Engineer: The target is a nuclear transport factor 2 family protein from Nitrospirota: MSATNLQQRLEDLLSHIRQGKVIEAMNEFYDTDTVMQDNANPPTKGLAANIEREKQFMNGVKEWKGFHVTATGIGDNTTFYESAMDFIATNGQPVHMEQTSVAKWKNSKIVHERFYYDTGKRAS

The starting antibody Fv is: VH: QVQLVQSGAEVKKPGASVKVSCKGSGYFSTYANIHWVRQAPGQRLEWIGEIDPYYDETYYNQKFKGRVTLTVDISASTAYMELSSLRSEDTAVYYCARSLNFFFTPWGLDVWGQGTLVTVSS VL: DVVMTQSPLSLPVTPGEPASISCRSSQSLVLPNGKNGLNWYLQKPGQSPQLLIYGASNRASGVPDRFSGSGSGTDFTLKISRVEAEDVGVYYCMQTWAISLTFGQGTKVEIK

Modelled complex:
């Protein structure tokens, strides 16, 4: 997959996310057997399982506030982006989250994506 | 919107176990941790532990380690706390409470169950 | 364990007047993201606790603006600008910095 084509796929993906069309993006840009992983946590295997996980996340969101991409990068069949996400949770609390995505592509579809972000894990 | 409804009061003898349930109405999200907190008569609130149902991770107050087990049945939207080897000083109201956990440490215990009185007497 | 110390433990108040409750921790509650792992709860007579303040200074949904939280590090304050009769109960601070969460002793607020 050429770097130009991969950059276009990434831009289209990010456009879907910016518009709140996350489930649509998952169906368009992710392989049926895609694997998604947060940090060093156990990965979630398969598109259907990951869509269900995303629906559970969306059920906790009262109002989207924004999705802002601060940097992108392209490697060998690999895309990188840094972003900030803001929303109001169903309990009224504002949430601000910053993360980096590293996604591996095959046949114009994401087959593996890992998100990196700071956790507020409490000290021992 | 979201409510936590706990099982009814229990009377137990020393050495027995108790299992308290906490059922969530509405969505019992993988982005929510369930905490257990108790209050003995006239005493402060005391945190027992918490469970992250998505990663199946538990954190326990060291005071209760070895005697408490926290579990969640996601399909039933129900959390459980089992406390074994009961003593008279375990007599308390036991609360379940939720914290949202969107990628970060929970912000606070924003929904509480009604409490379950557990009485341990010989 | 992180020790949380509240003062006063008993606070008789006159409706319409301000009230202030102090909470001190045995160590800094500043998290890596710069926020403070400190919450305030109110337990009204016969009720479950309810969240008032999270992150030291943020009011939870539905909490009146007469409640405000302040402080950082080891020293925190809850203020009620104009006490109302419905504000009676026991106020607890709780730290969320450590894995093991701990509460203060409670401050009983009552109408004198």
């Amino acid at each position: 997959m050429s770097a130009t084509n991969l950059q276009q796929r990434l831009e289209d993906l990010l456009s879907h996310i910016r518009q709140g069309k996350v489930i649509e993006a998952m169906n368009e840009f992710y392989d049926t057997d895609t694997v998604m992983q947060d940090n060093a946590n156990p990965p979630t295997k398969g598109l259907a399982a990951n869509i269900e996980r995303e629906k559970q996340f969306m059920n906790g969101v009262k109002e989207w506030k924004g999705f802002h991409v601060t940097a992108t990068g392209i490697g060998d069949n690999t895309t990188f982006y840094e972003s900030a996400m803001d929303f109001i949770a169903t309990n009224g609390q504002p949430v601000h989250m910053e993360q980096t995505s590293v996604a591996k592509w095959k046949n114009s579809k994401i087959v593996h994506e890992r998100f990196y972000y700071d956790t507020g894990k409490r000290a021992s | 919107q979201v409510q936590l409804v706990q099982s009814g009061a229990e009377v137990k003898k020393p050495g027995a176990s108790v299992k308290v349930s906490c059922k969530g109405s509405g969505y019992f999200s993988t982005y929510a941790n369930i905490h257990w907190v108790r209050q003995a008569p006239g005493q402060r609130l005391e945190w027992i532990g918490e469970i992250d149902p998505y990663y199946d991770e538990t954190y326990y107050n060291q005071k209760f380690k070895g005697r408490v087990t926290l579990t969640v049945d996601i399909s039933a939207s129900t959390a459980y706390m089992e406390l074994s080897s009961l003593r008279s000083e375990d007599t308390a109201v036991y609360y379940c409470a939720r914290s949202l956990n969107f990628f970060f440490t929970p912000w606070g215990l924003d929904v509480w169950g009604q409490g379950t009185l557990v009485t341990v007497s010989s | 364990d992180v020790v949380m110390t509240q003062s006063p433990l008993s606070l008789p108040v006159t409706p319409g007047e301000p009230a202030s409750i102090s909470c001190r921790s045995s160590q800094s509650l500043v998290l890596p993201n710069g926020k403070n792992g400190l919450n305030w709860y109110l337990q009204k007579p016969g009720q479950s606790p309810q969240l008032l303040i999270y992150g030291a200074s943020n009011r939870a949904s539905g909490v009146p603006d007469r409640f405000s939280g302040s402080g950082s590090g080891t020293d925190f304050t809850l203020k009620i600008s104009r006490v109302e009769a419905e504000d009676v109960g026991v106020y607890y601070c709780m730290q969320t910095w450590a894995i093991s969460l701990t509460f203060g002793q409670g401050t009983k607020v009552e109408i004198k």

Analyst: All structures and binding outcomes here are computed predictions, not assay results.

Engineer: The first trial is H:D110->S, numbering each chain sequentially, with H: for heavy, L: for light and no prefix for the target. Should I worry that it wrecks binding?

Analyst: H:D110 sits in CDR-H3, with unknown contacts because the starting design cannot be placed reliably on the target. Binding is predicted to worsen, so the start remains the running best. The serine variant's placement is also uncertain, so any role for the lost charge or reach is a guess.

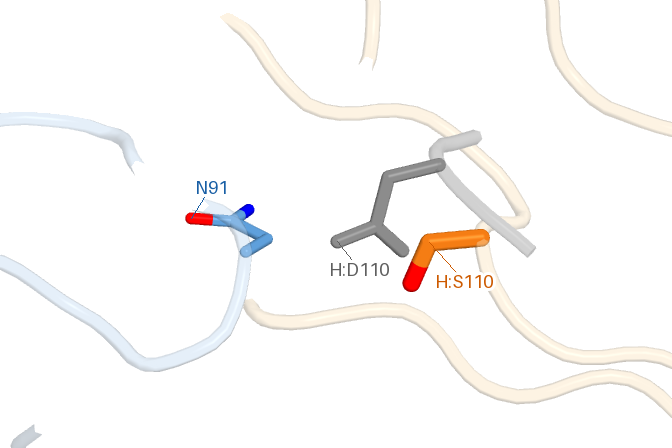
H:D110->S beside target N91, with the old side chain gray, the new one orange and the target blue. In every panel, a dashed line is a polar contact in that particular model; only those that persist from model to model count as bonds in the text.

Engineer: Weaker or stronger: the binder with H:R98->K and H:T105->S?

Analyst: Both are CDR-H3 residues with no established contacts. The prediction is weaker, and the pair is dropped. The substitutions keep a positive charge and a hydroxyl, but without a dependable pose, contacts cannot explain the loss.

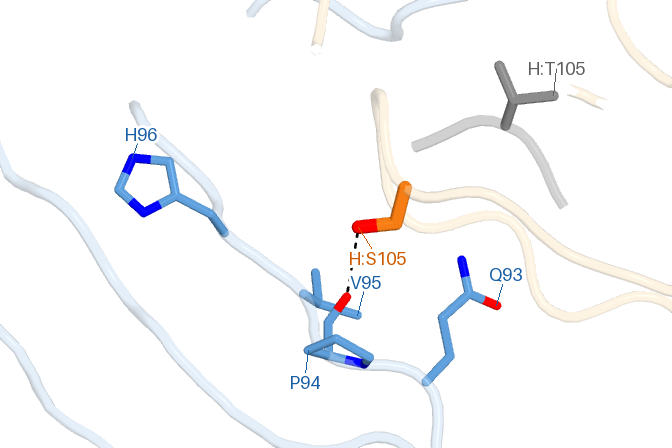
H:T105->S near target Q93, P94, V95 and H96, with the old binder laid onto the new pose.

Engineer: What does H:F103->Y do to target engagement?

Analyst: This CDR-H3 phenylalanine's partners are likewise unknown. Predicted engagement stays about the same, so phenylalanine remains. The tyrosine does settle against target M97 and Y117, suitable neighbours for a ring, but its added hydroxyl brings no evident benefit.

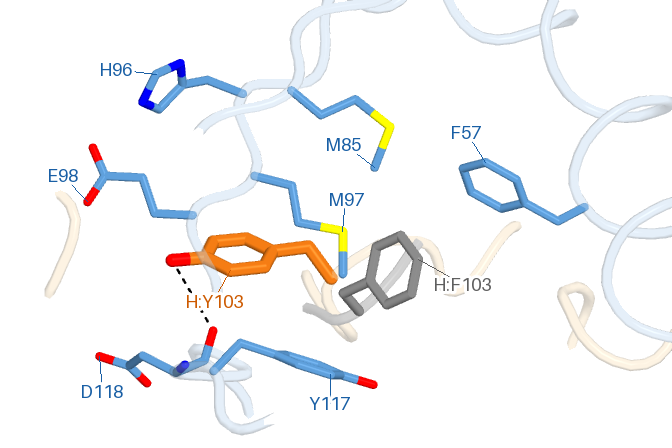
H:F103->Y among target residues including F57, M85, M97 and Y117.

Engineer: Is the H:P106->H variant a stronger or weaker binder than the running best?

Analyst: The proline, also in CDR-H3, has no assignable contacts. The variant is predicted to be stronger and becomes the running best. Histidine only grazes target G120, so the gain may come from releasing proline's constraint on the loop backbone.

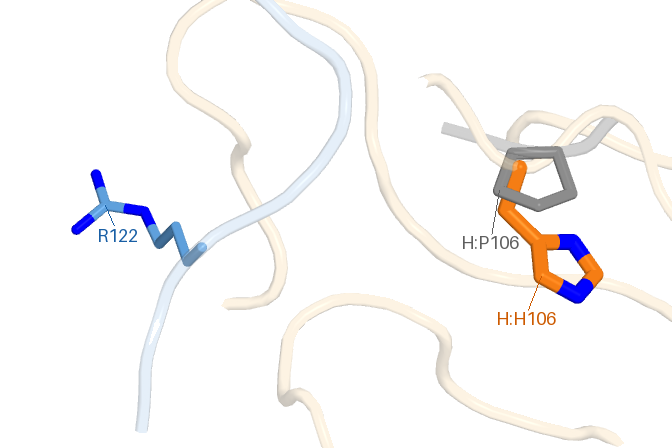
H:P106->H near target R122.

Engineer: Should I be worried about combining H:Y27->W, H:R98->L and H:D110->E?

Analyst: In the running best, H:Y27 of CDR-H1 rests on target N59 and G60. H:R98 brushes N91, while H:D110 packs against N91 and hydrogen-bonds to it. Yes, predicted binding is far worse, and the set is discarded. The variant has no reliable pose. A bulkier ring, a lost positive charge or a longer acid could each spoil the fit, and this trial cannot separate them.

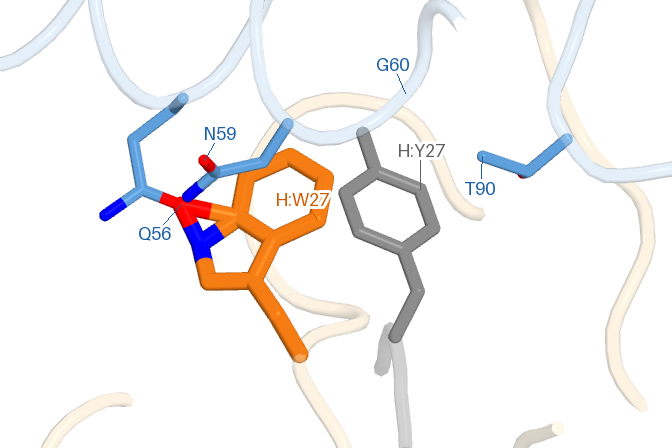
H:Y27->W with target Q56, N59, G60 and T90.

Engineer: Weaker or stronger with H:Y54->E and H:Y55->N?

Analyst: In CDR-H2, H:Y54 hydrogen-bonds to target T44 and R53 and lies against R53, while H:Y55 leans on P42. Binding is computed to be far weaker, so both tyrosines stay. The binder no longer has a clear placement. Removing two neighbouring rings plausibly costs too much packing surface, though neither substitution can be blamed alone.

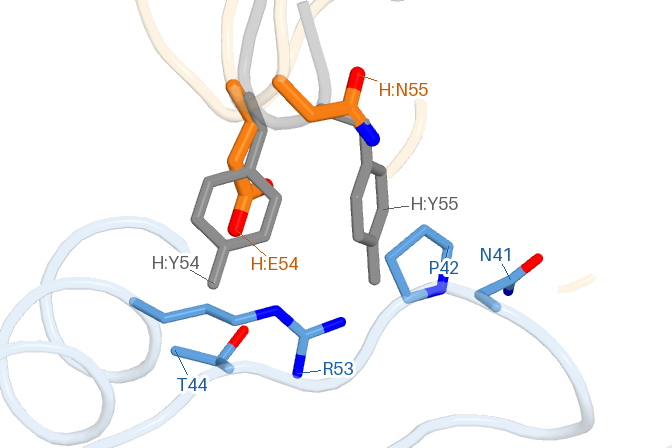
H:Y54->E and H:Y55->N near target N41, P42, T44 and R53, with the variant laid onto the earlier design's pose.

Engineer: Predict the consequence of H:S29->A for engagement.

Analyst: This CDR-H1 serine makes only glancing contact with target Q56. Expected engagement is far weaker, so serine stays. The pose becomes uncertain, which so light a contact does not explain. The hydroxyl may help hold the loop's shape.

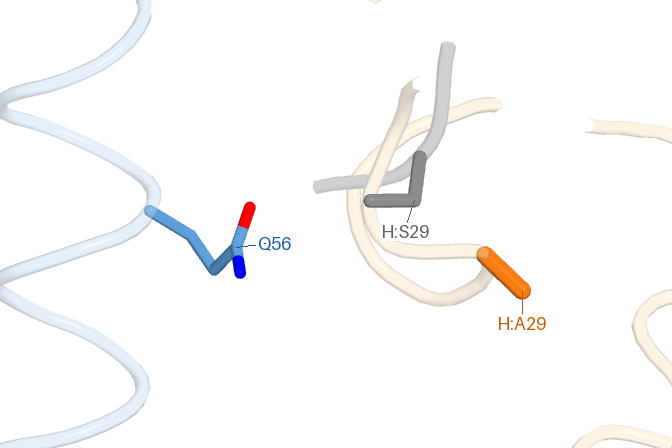
H:S29->A beside target Q56.

Engineer: Is a variant with H:T30->I, H:Y54->Q and L:T96->D stronger or weaker than the running best?

Analyst: H:T30 in CDR-H1 sits against target Q56, H:Y54 engages T44 and R53, and L:T96 in CDR-L3 has no lasting contact. It is predicted to be stronger, and all three carry forward.

H:I30 packs against both R53 and Q56, and its backbone hydrogen-bonds to Q56. H:Q54 keeps the packing and hydrogen bond with R53 but loses T44, while L:D96 just reaches R122. Nearby, H:Y27 gains a hydrogen bond to the Q56 backbone and H:S29 settles against Q56. H:F103 trades V95 for M85, and H:T105 lets go of G120. A closer fit along the helix bearing R53 and Q56 may explain the gain, but no substitution is isolated. Tyrosine at H:54 is evidently replaceable in this combination.

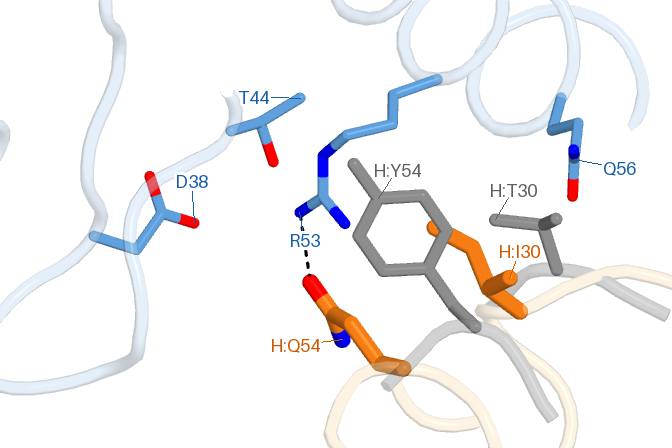
H:Y54->Q and H:T30->I with target D38, T44, R53 and Q56.

Engineer: Might H:F103->G with L:P32->S wreck binding?

Analyst: H:F103 nestles among target F57, M85, F87, M97 and Y117, while L:P32 in CDR-L1 has no consistent partner. No, predicted binding improves greatly, making this the running best. Glycine merely skims Y117, D118 and T119, and L:S32 hydrogen-bonds to D118. Serine can donate a hydrogen bond where proline cannot, which may suit that acidic residue, though this trial alone cannot assign the credit.

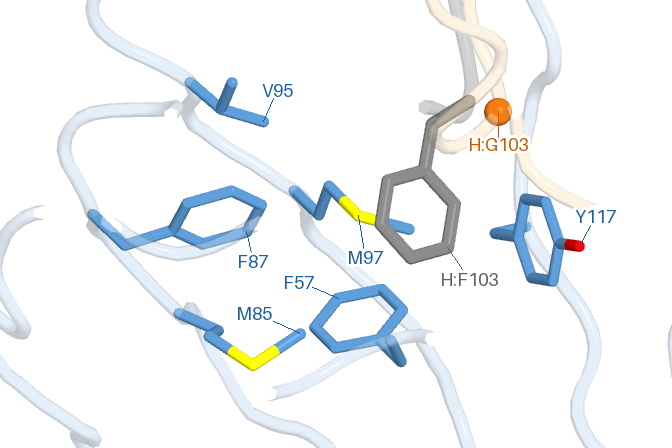
H:F103->G among target F57, M85, F87, V95, M97 and Y117.

Engineer: Weaker or stronger if H:G103->F restores the ring?

Analyst: The glycine has just those faint contacts with target Y117, D118 and T119. Neither: predicted binding is about level, so glycine stays. The ring again meets F57, F87, M97 and Y117. H:Y31 gains R53, H:F104 shifts from G120 to M97, and H:T105 hydrogen-bonds to the G120 backbone, while H:I30 loses its packing on Q56. Since either residue serves at H:103, the previous gain most likely comes from L:P32->S.

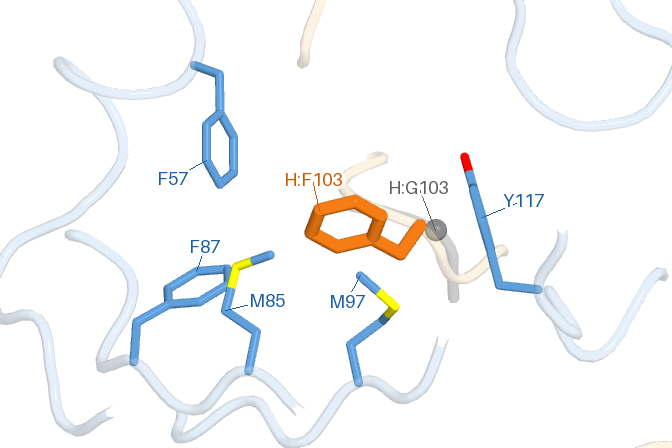
H:G103->F among target F57, M85, F87, M97 and Y117.

Engineer: What consequence do you expect from H:W107->G?

Analyst: This CDR-H3 tryptophan lies against target Q93 and V95, and its backbone hydrogen-bonds to Q93. Engagement is predicted to be stronger, so the substitution joins the running best. Glycine keeps the backbone bond and gives up the packing. The contacts do not account for the gain, but less bulk or more flexibility may let the loop sit more comfortably.

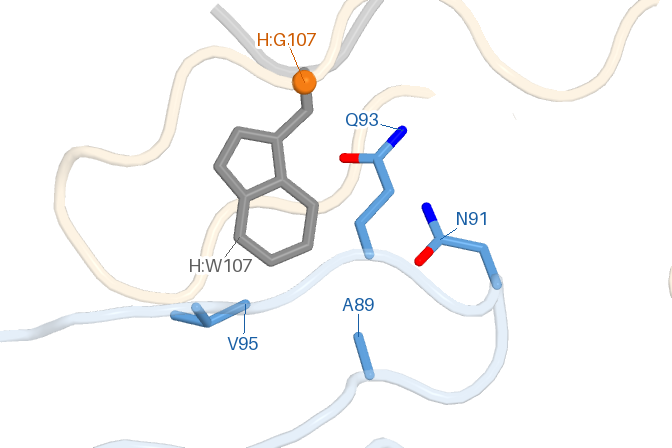
H:W107->G near target A89, N91, Q93 and V95.

Engineer: How does a variant with H:Y27->D, H:R98->Y and L:W97->L compare with the running best?

Analyst: H:Y27 hydrogen-bonds to the target's Q56 backbone and covers N59 and G60. H:R98 brushes N91, and L:W97 in CDR-L3 rests on R122. Modelled binding is weaker, so none is kept.

Neither H:D27 nor H:Y98 holds a contact, though L:L97 still meets R122. H:F102 gains V95, but packing is lost between H:S29 and Q56, H:L100 and N91, and L:I99 and A123. Aspartate may be too short to replace tyrosine against the helix, although the other substitutions could contribute.

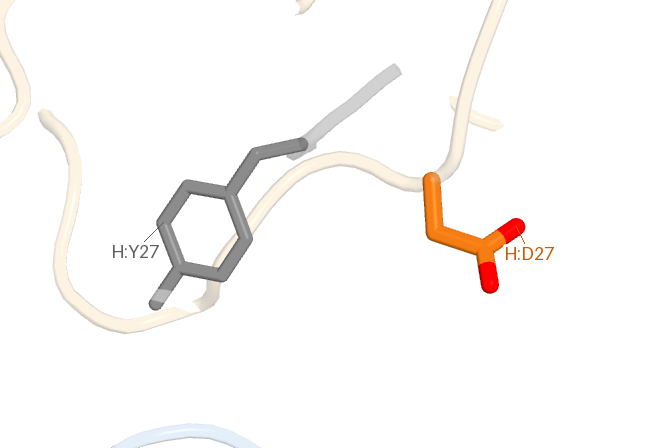
H:Y27->D, with the old binder laid onto the new pose and no target residue close enough to draw.

Engineer: Should L:S100->P worry me?

Analyst: This CDR-L3 serine has no persistent target contact. No, predicted binding is essentially unchanged, and serine stays. Proline also holds no contact. Elsewhere, L:S32 gains a hydrogen bond to the K121 backbone and L:N33 meets G120, while L:I99 leaves R122 and A123. Those shifts may cancel out.

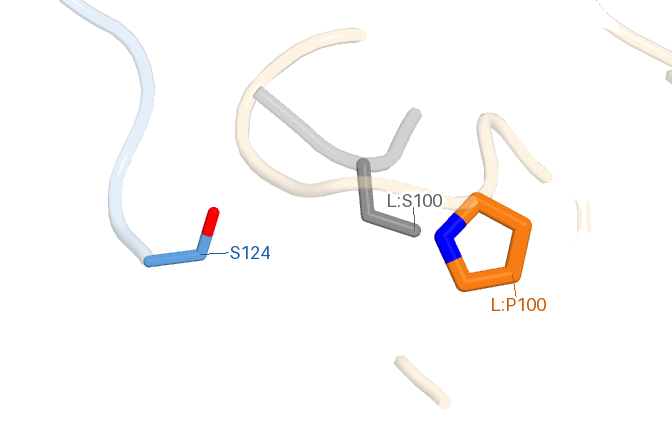
L:S100->P near target S124.

Engineer: Weaker or stronger: the binder with L:Y54->D?

Analyst: This framework tyrosine lies against target Q93. The prediction is weaker, so it is retained. Aspartate scarcely reaches Q93, and the backbone hydrogen bond from H:G107 to Q93 disappears, although L:L101 gains contact with R122. The ring may help position Q93 for the heavy chain.

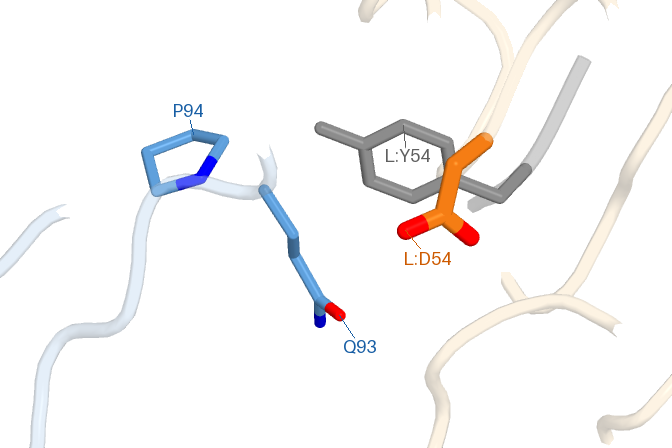
L:Y54->D beside target Q93 and P94.

Engineer: Which design is best overall?

Analyst: The one carrying H:T30->I, H:Y54->Q, H:F103->G, H:P106->H, H:W107->G, L:P32->S and L:T96->D. It is predicted to bind far better than the start, with a confidently modelled interface. Its sequence is: VH: QVQLVQSGAEVKKPGASVKVSCKGSGYFSIYANIHWVRQAPGQRLEWIGEIDPQYDETYYNQKFKGRVTLTVDISASTAYMELSSLRSEDTAVYYCARSLNFGFTHGGLDVWGQGTLVTVSS VL: DVVMTQSPLSLPVTPGEPASISCRSSQSLVLSNGKNGLNWYLQKPGQSPQLLIYGASNRASGVPDRFSGSGSGTDFTLKISRVEAEDVGVYYCMQDWAISLTFGQGTKVEIK

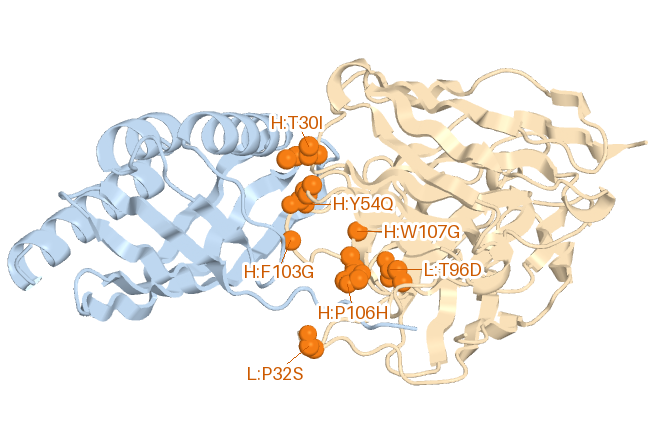
The whole final complex, with the target pale blue, the binder pale orange and side chains that differ from the start as orange spheres.

Engineer: What does this target want from a binder?

Analyst: The predictions favor aromatic and hydrophobic side chains along the target helix from R53 to G60, supplied by H:Y27, H:I30, H:Y31 and H:F102, with serine kept at H:29. H:F102 also reaches F87 and A89, and H:Y55 covers N41 and P42. Target N91 pairs with the short acid H:D110 and with H:L100, while Q93 takes the ring of L:Y54 and a backbone hydrogen bond from H:G107. At D118, they favor a small hydrogen-bond donor, L:S32. Further along that loop, hydrophobic H:F104 meets T119, and L:W97 and L:I99 meet R122. Several of these positions are supported only by modelled contacts.

The predictions disfavor proline at H:106 or L:32, tryptophan at H:107, alanine at H:29, serine at H:110 and aspartate at L:54. Combinations that replace H:Y27 and H:R98 together, or both H:Y54 and H:Y55, also fare poorly. More packing is not always favored: glycine matches phenylalanine at H:103 and beats tryptophan at H:107.